The target is the bacterial TnpV protein.

Target sequence: MMELAYTMQGDYLIPDLVLPEEEMHIGKYGMLRKAYLKNHRKGTYASLMMSGKLNGHLKEIDRISKERIEMITAKLLEYNPAPGKTIDPMGWAGHMNNLRHSAEESVLTELVYN

Starting minibinder sequence: MTEDEILERFEEAEALYFKGAGEYVRSGKATPEELAEINANGAEMRKFGEMLSEIDAEEEEAENQ

In silico complex, binder last:
């Protein structure tokens, strides 16, 4: 009975098994990255799945994306000051949302959809 | 076969492989027939995965030309 793939030796047949990954929270940008890989980088997707590294990659992309969005938002705020939050709270909130959306678009293009 | 068809076949084989592999690991037991099925699904998974990788490599090469 030597028809099975094997990693361990001896007189027993042990398949070369990759254990199922525990489903882990991968975040918003991890999920977007997964969809992108599956639709546009299928070979990379398959390779990461077969090696058991997919969830780790997706978590790392999510972590870096969130960090970079915060960094870019802060930089955009330096160039484009918000209205006073106390004086114009809705104007402040709208301004901050616009900056965040701009930062997010940049990060999606650079890290997630690549 | 299209890339989408190859991916579908890859995912089918992957699902069957991990189902069988997971059951084997949790129980510590598998019949020879179950082990053969796990191995066959793993071989199909690798076959289609390599096809997808080859297509990606060709596309990246073309984009860089």
């Amino acid at each position: 009975m030597m028809e099975l793939a094997y990693t361990m030796q001896g007189d027993y047949l042990i398949p070369d098994l990759v254990l199922p990954e525990e489903e882990m929270h991968i975040g918003k940008y991890g999920m977007l990255r997964k969809a992108y890989l599956k639709n546009h980088r299928k070979g990379t997707y398959a390779s990461l799945m077969m090696s058991g590294k997919l969830n780790g990659h997706l978590k790392e992309i999510d972590r870096i994306s969130k960090e970079r969005i915060e960094m870019i938002t802060a930089k955009l705020l330096e160039y484009n000051p918000a209205p006073g939050k106390t004086i114009d709270p809705m104007g402040w909130a709208g301004h901050m949302n616009n900056l965040r959306h701009s930062a997010e678009e940049s990060v999606l293009t650079e890290l997630v959809y690549n | 076969m299209t890339e989408d068809e190859i991916l579908e076949r890859f995912e089918e084989a992957e699902a069957l492989y991990f189902k069988g592999a997971g059951e084997y690991v949790r129980s510590g037991k598998a019949t020879p027939e179950e082990l053969a099925e796990i191995n066959a699904n793993g071989a199909e998974m690798r076959k289609f995965g390599e096809m997808l990788s080859e297509i990606d490599a060709e596309e990246e090469e073309a984009e860089n030309q």

All structures and outcomes here are computed rather than measured, with each effect judged by comparing predicted interfaces.

## Mutant 1

What do E3K in the binder's first helix and I38T and D56L in its second do together?

Result: Predicted affinity falls far below that of the starting design, which remains the template. In the template, binder Glu3 rests against target Lys42, binder Asp56 hydrogen-bonds to the backbone of target Gly43 and Thr44, and binder Ile38 makes no consistent contact. The mutant cannot be placed reliably. Leucine's inability to form side-chain hydrogen bonds may contribute, as may repulsion between the lysines.

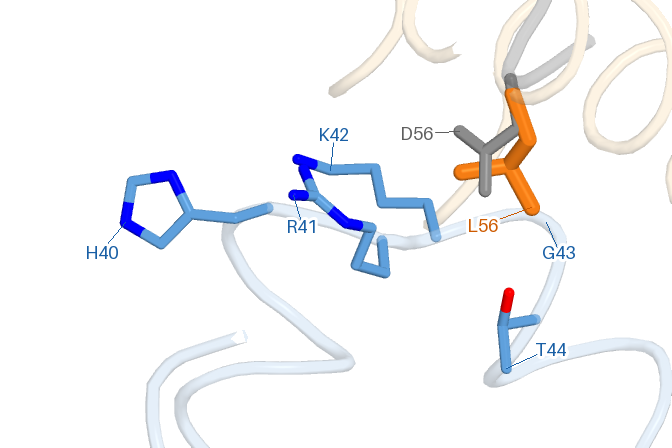
D56L overlaid on the template's pose near target Arg41 to Thr44, with the old side chain gray, the new one orange and target residues blue. Throughout, dashed lines are the polar contacts of just the one model drawn; a bond that most other predictions lack is treated as absent in the text.

## Mutant 2

What happens when D56E lengthens the binder's acidic side chain by one carbon?

Result: Predicted affinity increases greatly, and this mutant becomes the template. In a shifted pose, binder Glu56 keeps the backbone hydrogen bonds and the contact with target Arg41, while adding packing against target Gly43 and a hydrogen bond to the target's Thr44 side chain. The extra reach probably seats the carboxylate better.

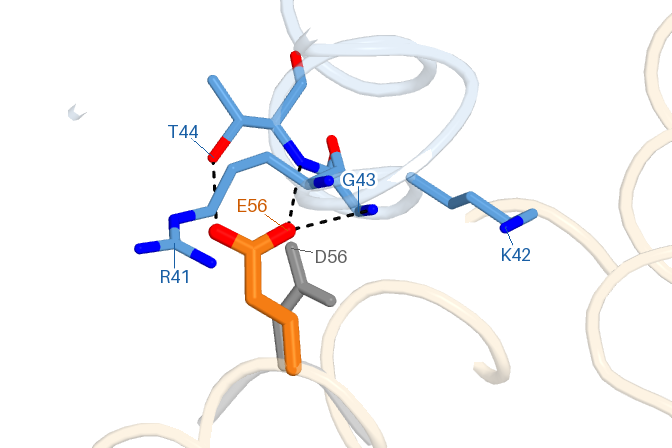
D56E beside target Arg41, Lys42, Gly43 and Thr44.

## Mutant 3

How does the binder fare with E3Y, D4Y and E56D?

Result: It scores far below the template. No dependable pose emerges, but tyrosine cannot reproduce the salt bridge from binder Asp4 to target Lys42. E56D also reverses the previous gain, which alone could explain a large drop.

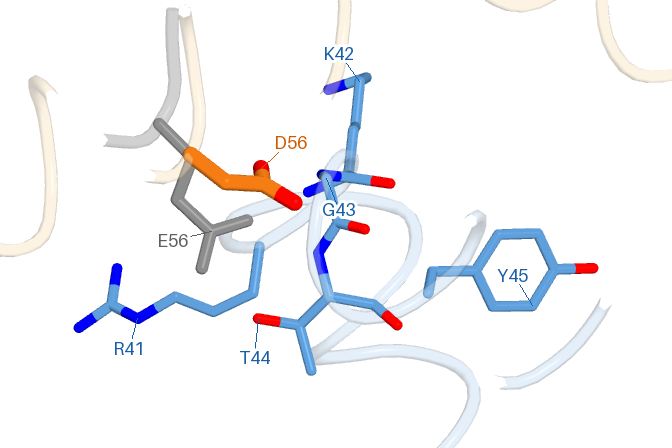
E56D overlaid on the template's pose, with target Arg41 to Tyr45.

## Mutant 4

What is the effect of E56T, which gives the binder a short, neutral, polar side chain?

Result: Predicted binding is much weaker. Binder Thr56 still touches target Arg41 and bonds to the Gly43 backbone, but the hydrogen bonds to target Thr44 disappear. The shifted pose adds a salt bridge between binder Glu63 and target Arg41, apparently too little to compensate.

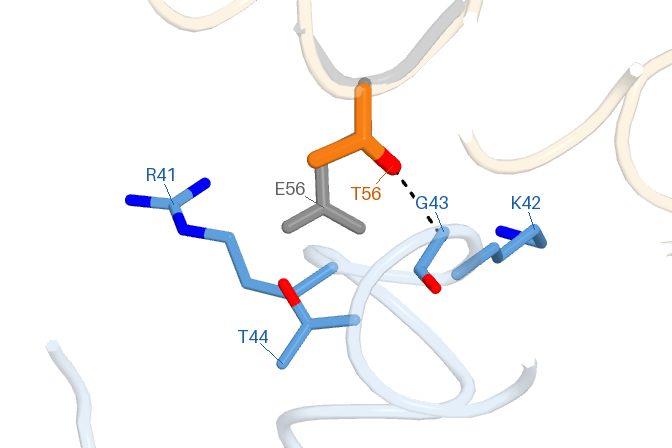
E56T near target Arg41 to Thr44, with the template overlaid on the new pose.

## Mutant 5

What follows from combining D4E and E11V in the first helix with L52F in the second?

Result: Predicted affinity decreases sharply. In the template, binder Glu11 forms a salt bridge with target Lys38 and a hydrogen bond with target Tyr45, while binder Asp4 and Leu52 meet target Lys42. Valine cannot supply those polar interactions, but the mutant's placement is uncertain and no single cause can be isolated.

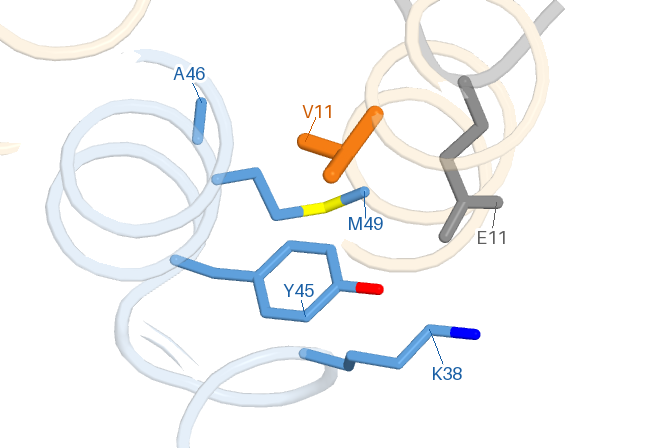
E11V overlaid on the template's pose, with target Lys38, Tyr45, Ala46 and Met49.

## Mutant 6

How does L52W alone affect the binder?

Result: It is predicted to impair binding severely. Binder Leu52 lies against target Lys42, whereas the tryptophan mutant finds no trustworthy pose. The large ring may not fit the space leucine occupies.

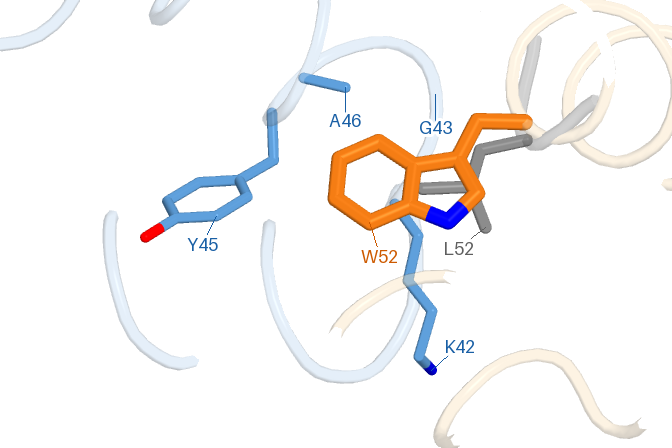
L52W overlaid on the template's pose, with target Lys42, Gly43, Tyr45 and Ala46.

## Mutant 7

What if the first helix carries D4L, F10I and E14Y?

Result: Predicted affinity is far lower. In the template, binder Phe10 covers target Ala46, Met49 and Met50, and binder Glu14 also meets Met49. Losing the ring from this hydrophobic patch could matter, as could losing binder Asp4's salt bridge, though the mutant's pose is too uncertain to tell.

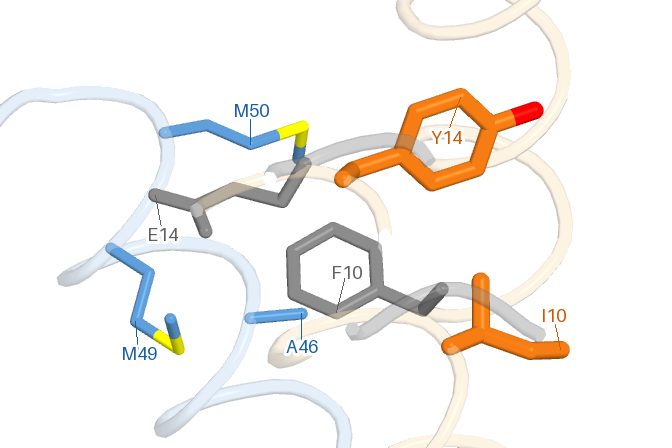
F10I and E14Y overlaid on the template's pose, with target Ala46, Met49 and Met50.

## Mutant 8

What does S53I do in the second helix?

Result: Predicted binding is stronger, and S53I joins the template. Binder Ser53 only grazes target Gly43, while isoleucine packs against both Gly43 and Ser47. The pose adjusts, bringing binder Leu52 onto target Ala46. The larger nonpolar side chain likely fills space that serine leaves open.

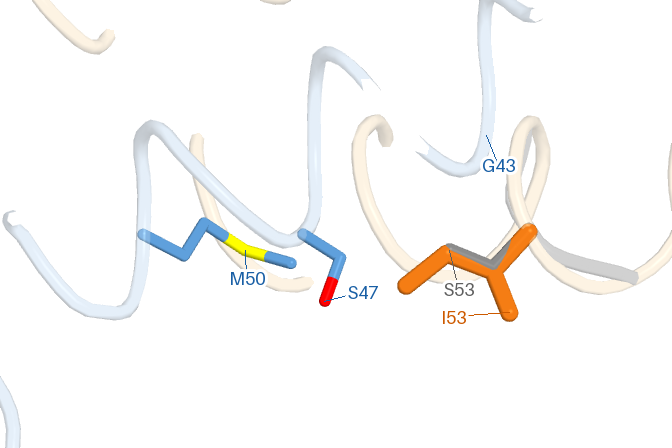
S53I near target Gly43, Ser47 and Met50, with the previous template overlaid on the new pose.

## Mutant 9

How does E56T behave now that the binder carries Ile53?

Result: The mutant scores far below the template. Binder Glu56 here hydrogen-bonds to the target backbone from Lys42 to Thr44 and to the Thr44 side chain; threonine retains only the Gly43 bond. Binder Tyr17 and Phe18 gain contact with target Leu17 as the pose moves, without offsetting the loss.

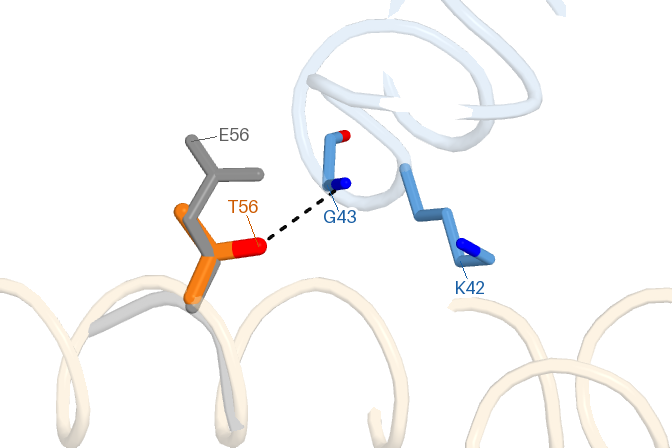
E56T near target Lys42 and Gly43, with the template overlaid on the new pose.

## Mutant 10

Where do E3P, R46K and E56A leave the binder?

Result: Predicted affinity decreases steeply. The pose shifts, yet binder Pro3 still meets target Lys42, and binder Lys46 brushes target Met50 as arginine does. Binder Ala56 loses all of glutamate's hydrogen bonds, making it the likeliest cause, although proline could also disturb the first helix.

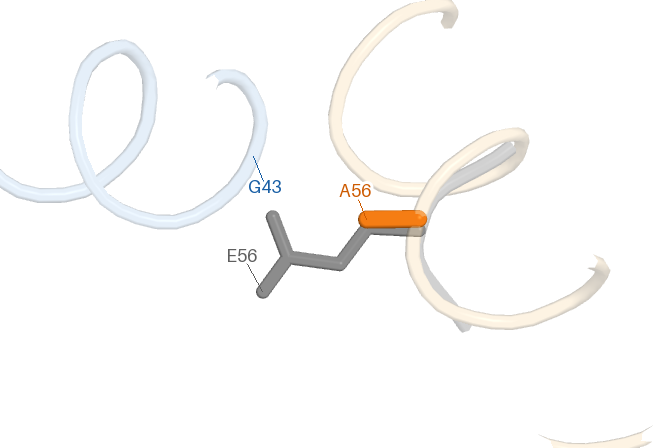
E56A near target Gly43, with the template overlaid on the new pose.

## Mutant 11

What comes of placing an aromatic ring in the first helix with L7F?

Result: Predicted affinity is essentially unchanged, so the template stays. Binder Phe7 keeps leucine's contacts with target Lys42 and Tyr45 and also reaches Lys38. In the shifted pose, target Tyr45 gains binder Phe10 as a partner but loses binder Glu11, so the changes may cancel.

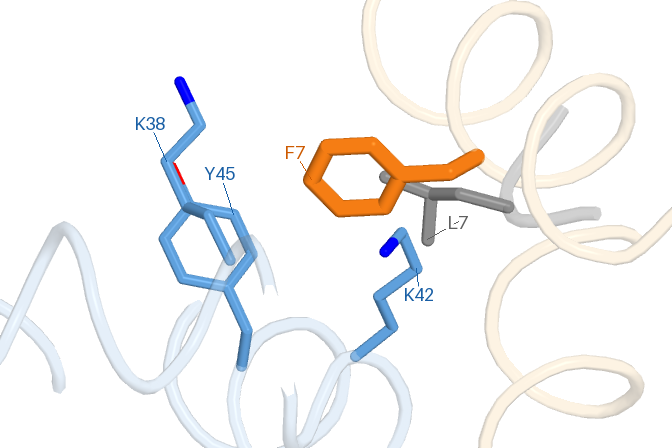
L7F beside target Lys38, Lys42 and Tyr45.

## Mutant 12

What happens when L7F is accompanied by E14A and E50N?

Result: The combination is predicted to improve binding, and all three mutations enter the template. Binder Phe7 again spans target Lys38, Lys42 and Tyr45. Binder Ala14 largely withdraws from target Met49, and binder Asn50, like the glutamate it replaces, hardly reaches target Met50.

As the pose shifts, binder Tyr17 settles against target Leu17 and hydrogen-bonds to the Val18 backbone in the same loop. Since L7F alone is neutral, the gain presumably needs one or both other mutations, though their own contacts do not explain it.

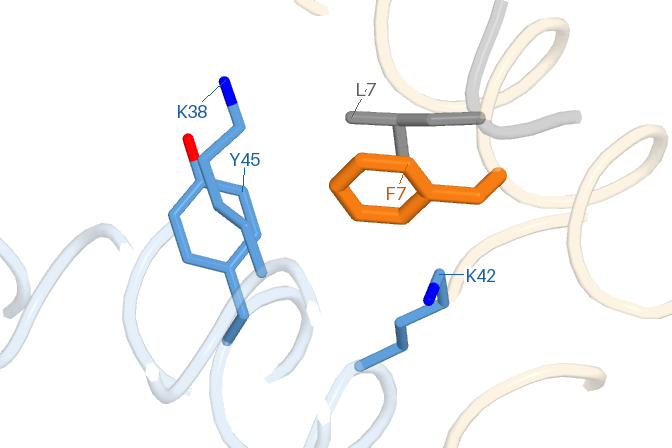
L7F with target Lys38, Lys42 and Tyr45.

## Mutant 13

How do E11A, F18R and E56D compare with the template?

Result: Predicted binding is weaker. Binder Ala11 cannot form the salt bridge to target Lys38, and binder Arg18 loses phenylalanine's packing against target Pro20 and Met49. Binder Asp56 keeps the backbone hydrogen bonds but misses the target's Thr44 side chain. Any of these losses may contribute.

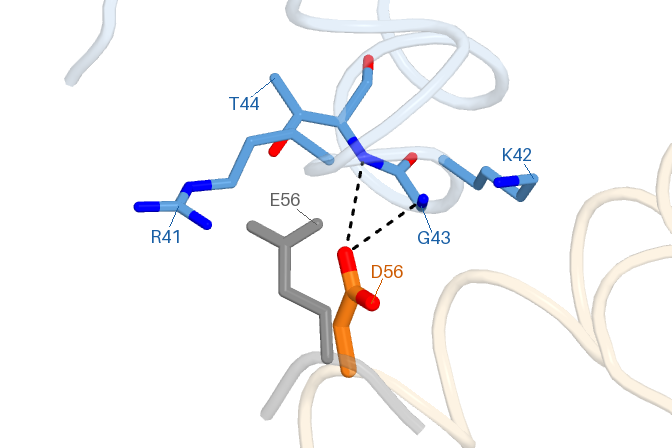
E56D beside target Arg41, Lys42, Gly43 and Thr44.

## Mutant 14

What does Y24K change, late in the first helix?

Result: The mutant scores about level with the template and is not kept. Binder Tyr24 leans on target Leu17, whereas lysine meets target Gln9 and Ile14 in a shifted pose. Binder Tyr17 and Phe18 also switch partners, suggesting that this region allows alternative arrangements.

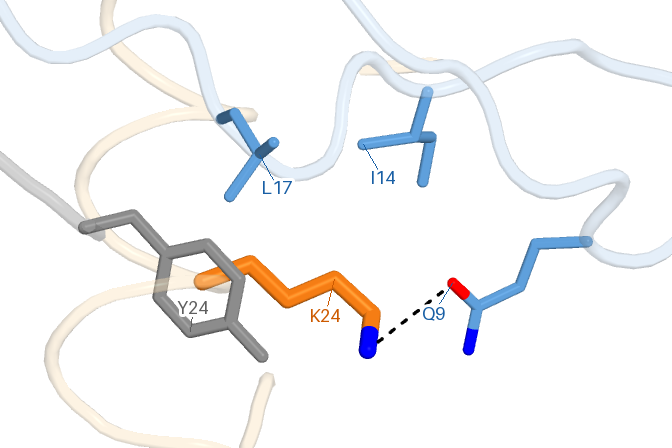
Y24K with target Gln9, Ile14 and Leu17.

## Mutant 15

What is the joint effect of E11K, Y17K and M45S?

Result: Predicted affinity is lower. The binder adopts a different pose, in which its Lys11 and Lys17 have no stable partners and its Ser45 lacks methionine's packing against target Met50. Charge repulsion near target Lys38, loss of the loop contacts and reduced hydrophobic packing are all plausible causes.

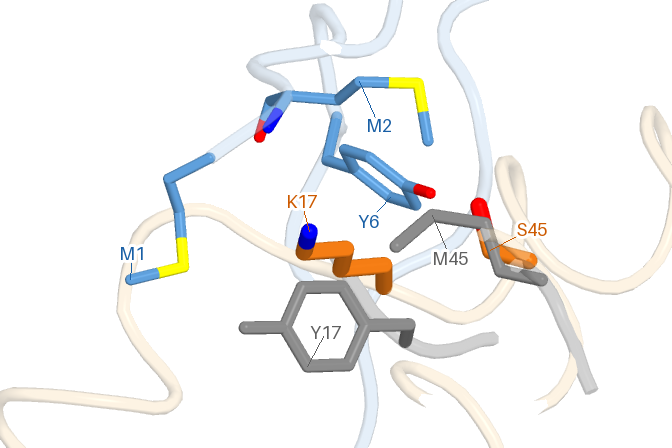
Y17K and M45S with target Met1, Met2 and Tyr6, the template overlaid on the new pose.

## Mutant 16

How does the binder respond to L52E, E56L and E60D in its second helix?

Result: These mutations are predicted to impair binding greatly. In the template, binder Leu52 sits against target Lys42 and Ala46, and binder Glu60 forms a salt bridge with target Arg41. The mutant's pose is unresolved, but it puts a charge at a packing position, removes binder Glu56's carboxylate and shortens the nearby acid, each a possible cost.

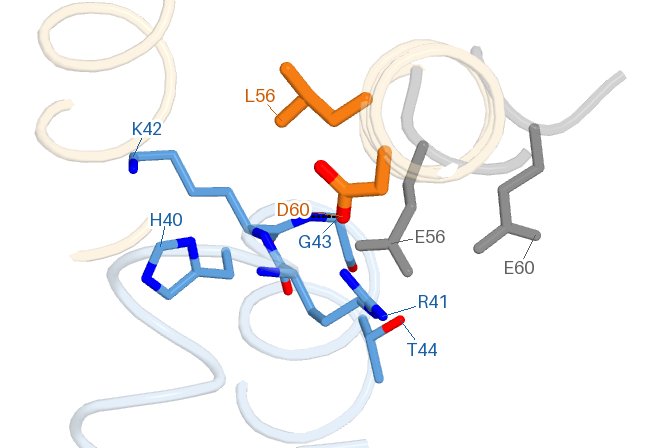
E56L and E60D with target His40 to Thr44.

## What TnpV wants from a binder

The best design is mutant 12, which carries L7F, E14A, E50N, S53I and D56E. It scores far above the start, and its interface is predicted with confidence.

Final sequence: MTEDEIFERFEEAAALYFKGAGEYVRSGKATPEELAEINANGAEMRKFGNMLIEIEAEEEEAENQ

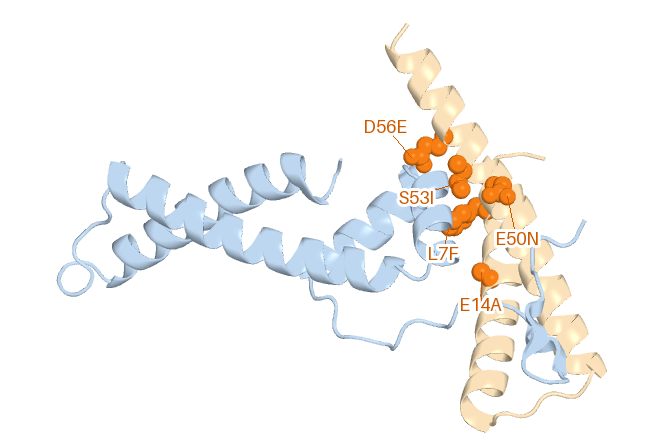
The final complex, with the target pale blue, the binder pale orange and side chains that differ from the start as orange spheres.

Above all, the predictions favor glutamate at binder position 56, where it reaches the backbone of target Gly43 and Thr44 as well as the Thr44 hydroxyl. Nearby they favor aliphatic side chains, with binder Ile53 against target Gly43 and Ser47, and binder Leu52 against target Lys42 and Ala46.

Other preferences are less certain because they rest on combined mutations. Acidic binder residues Asp4, Glu11 and Glu60 pair with target Lys42, Lys38 and Arg41, respectively. Hydrophobic binder residues Phe10, Phe18 and Met45 cover the patch around target Met49 and Met50, while binder Tyr17 engages the target loop at Leu17 and Val18. Binder position 7 accepts leucine or phenylalanine, and position 24 tyrosine or lysine.

The predictions argue against shorter or nonpolar side chains at binder position 56, tryptophan at position 52, and combinations that strip away the acidic partners or the hydrophobic cover.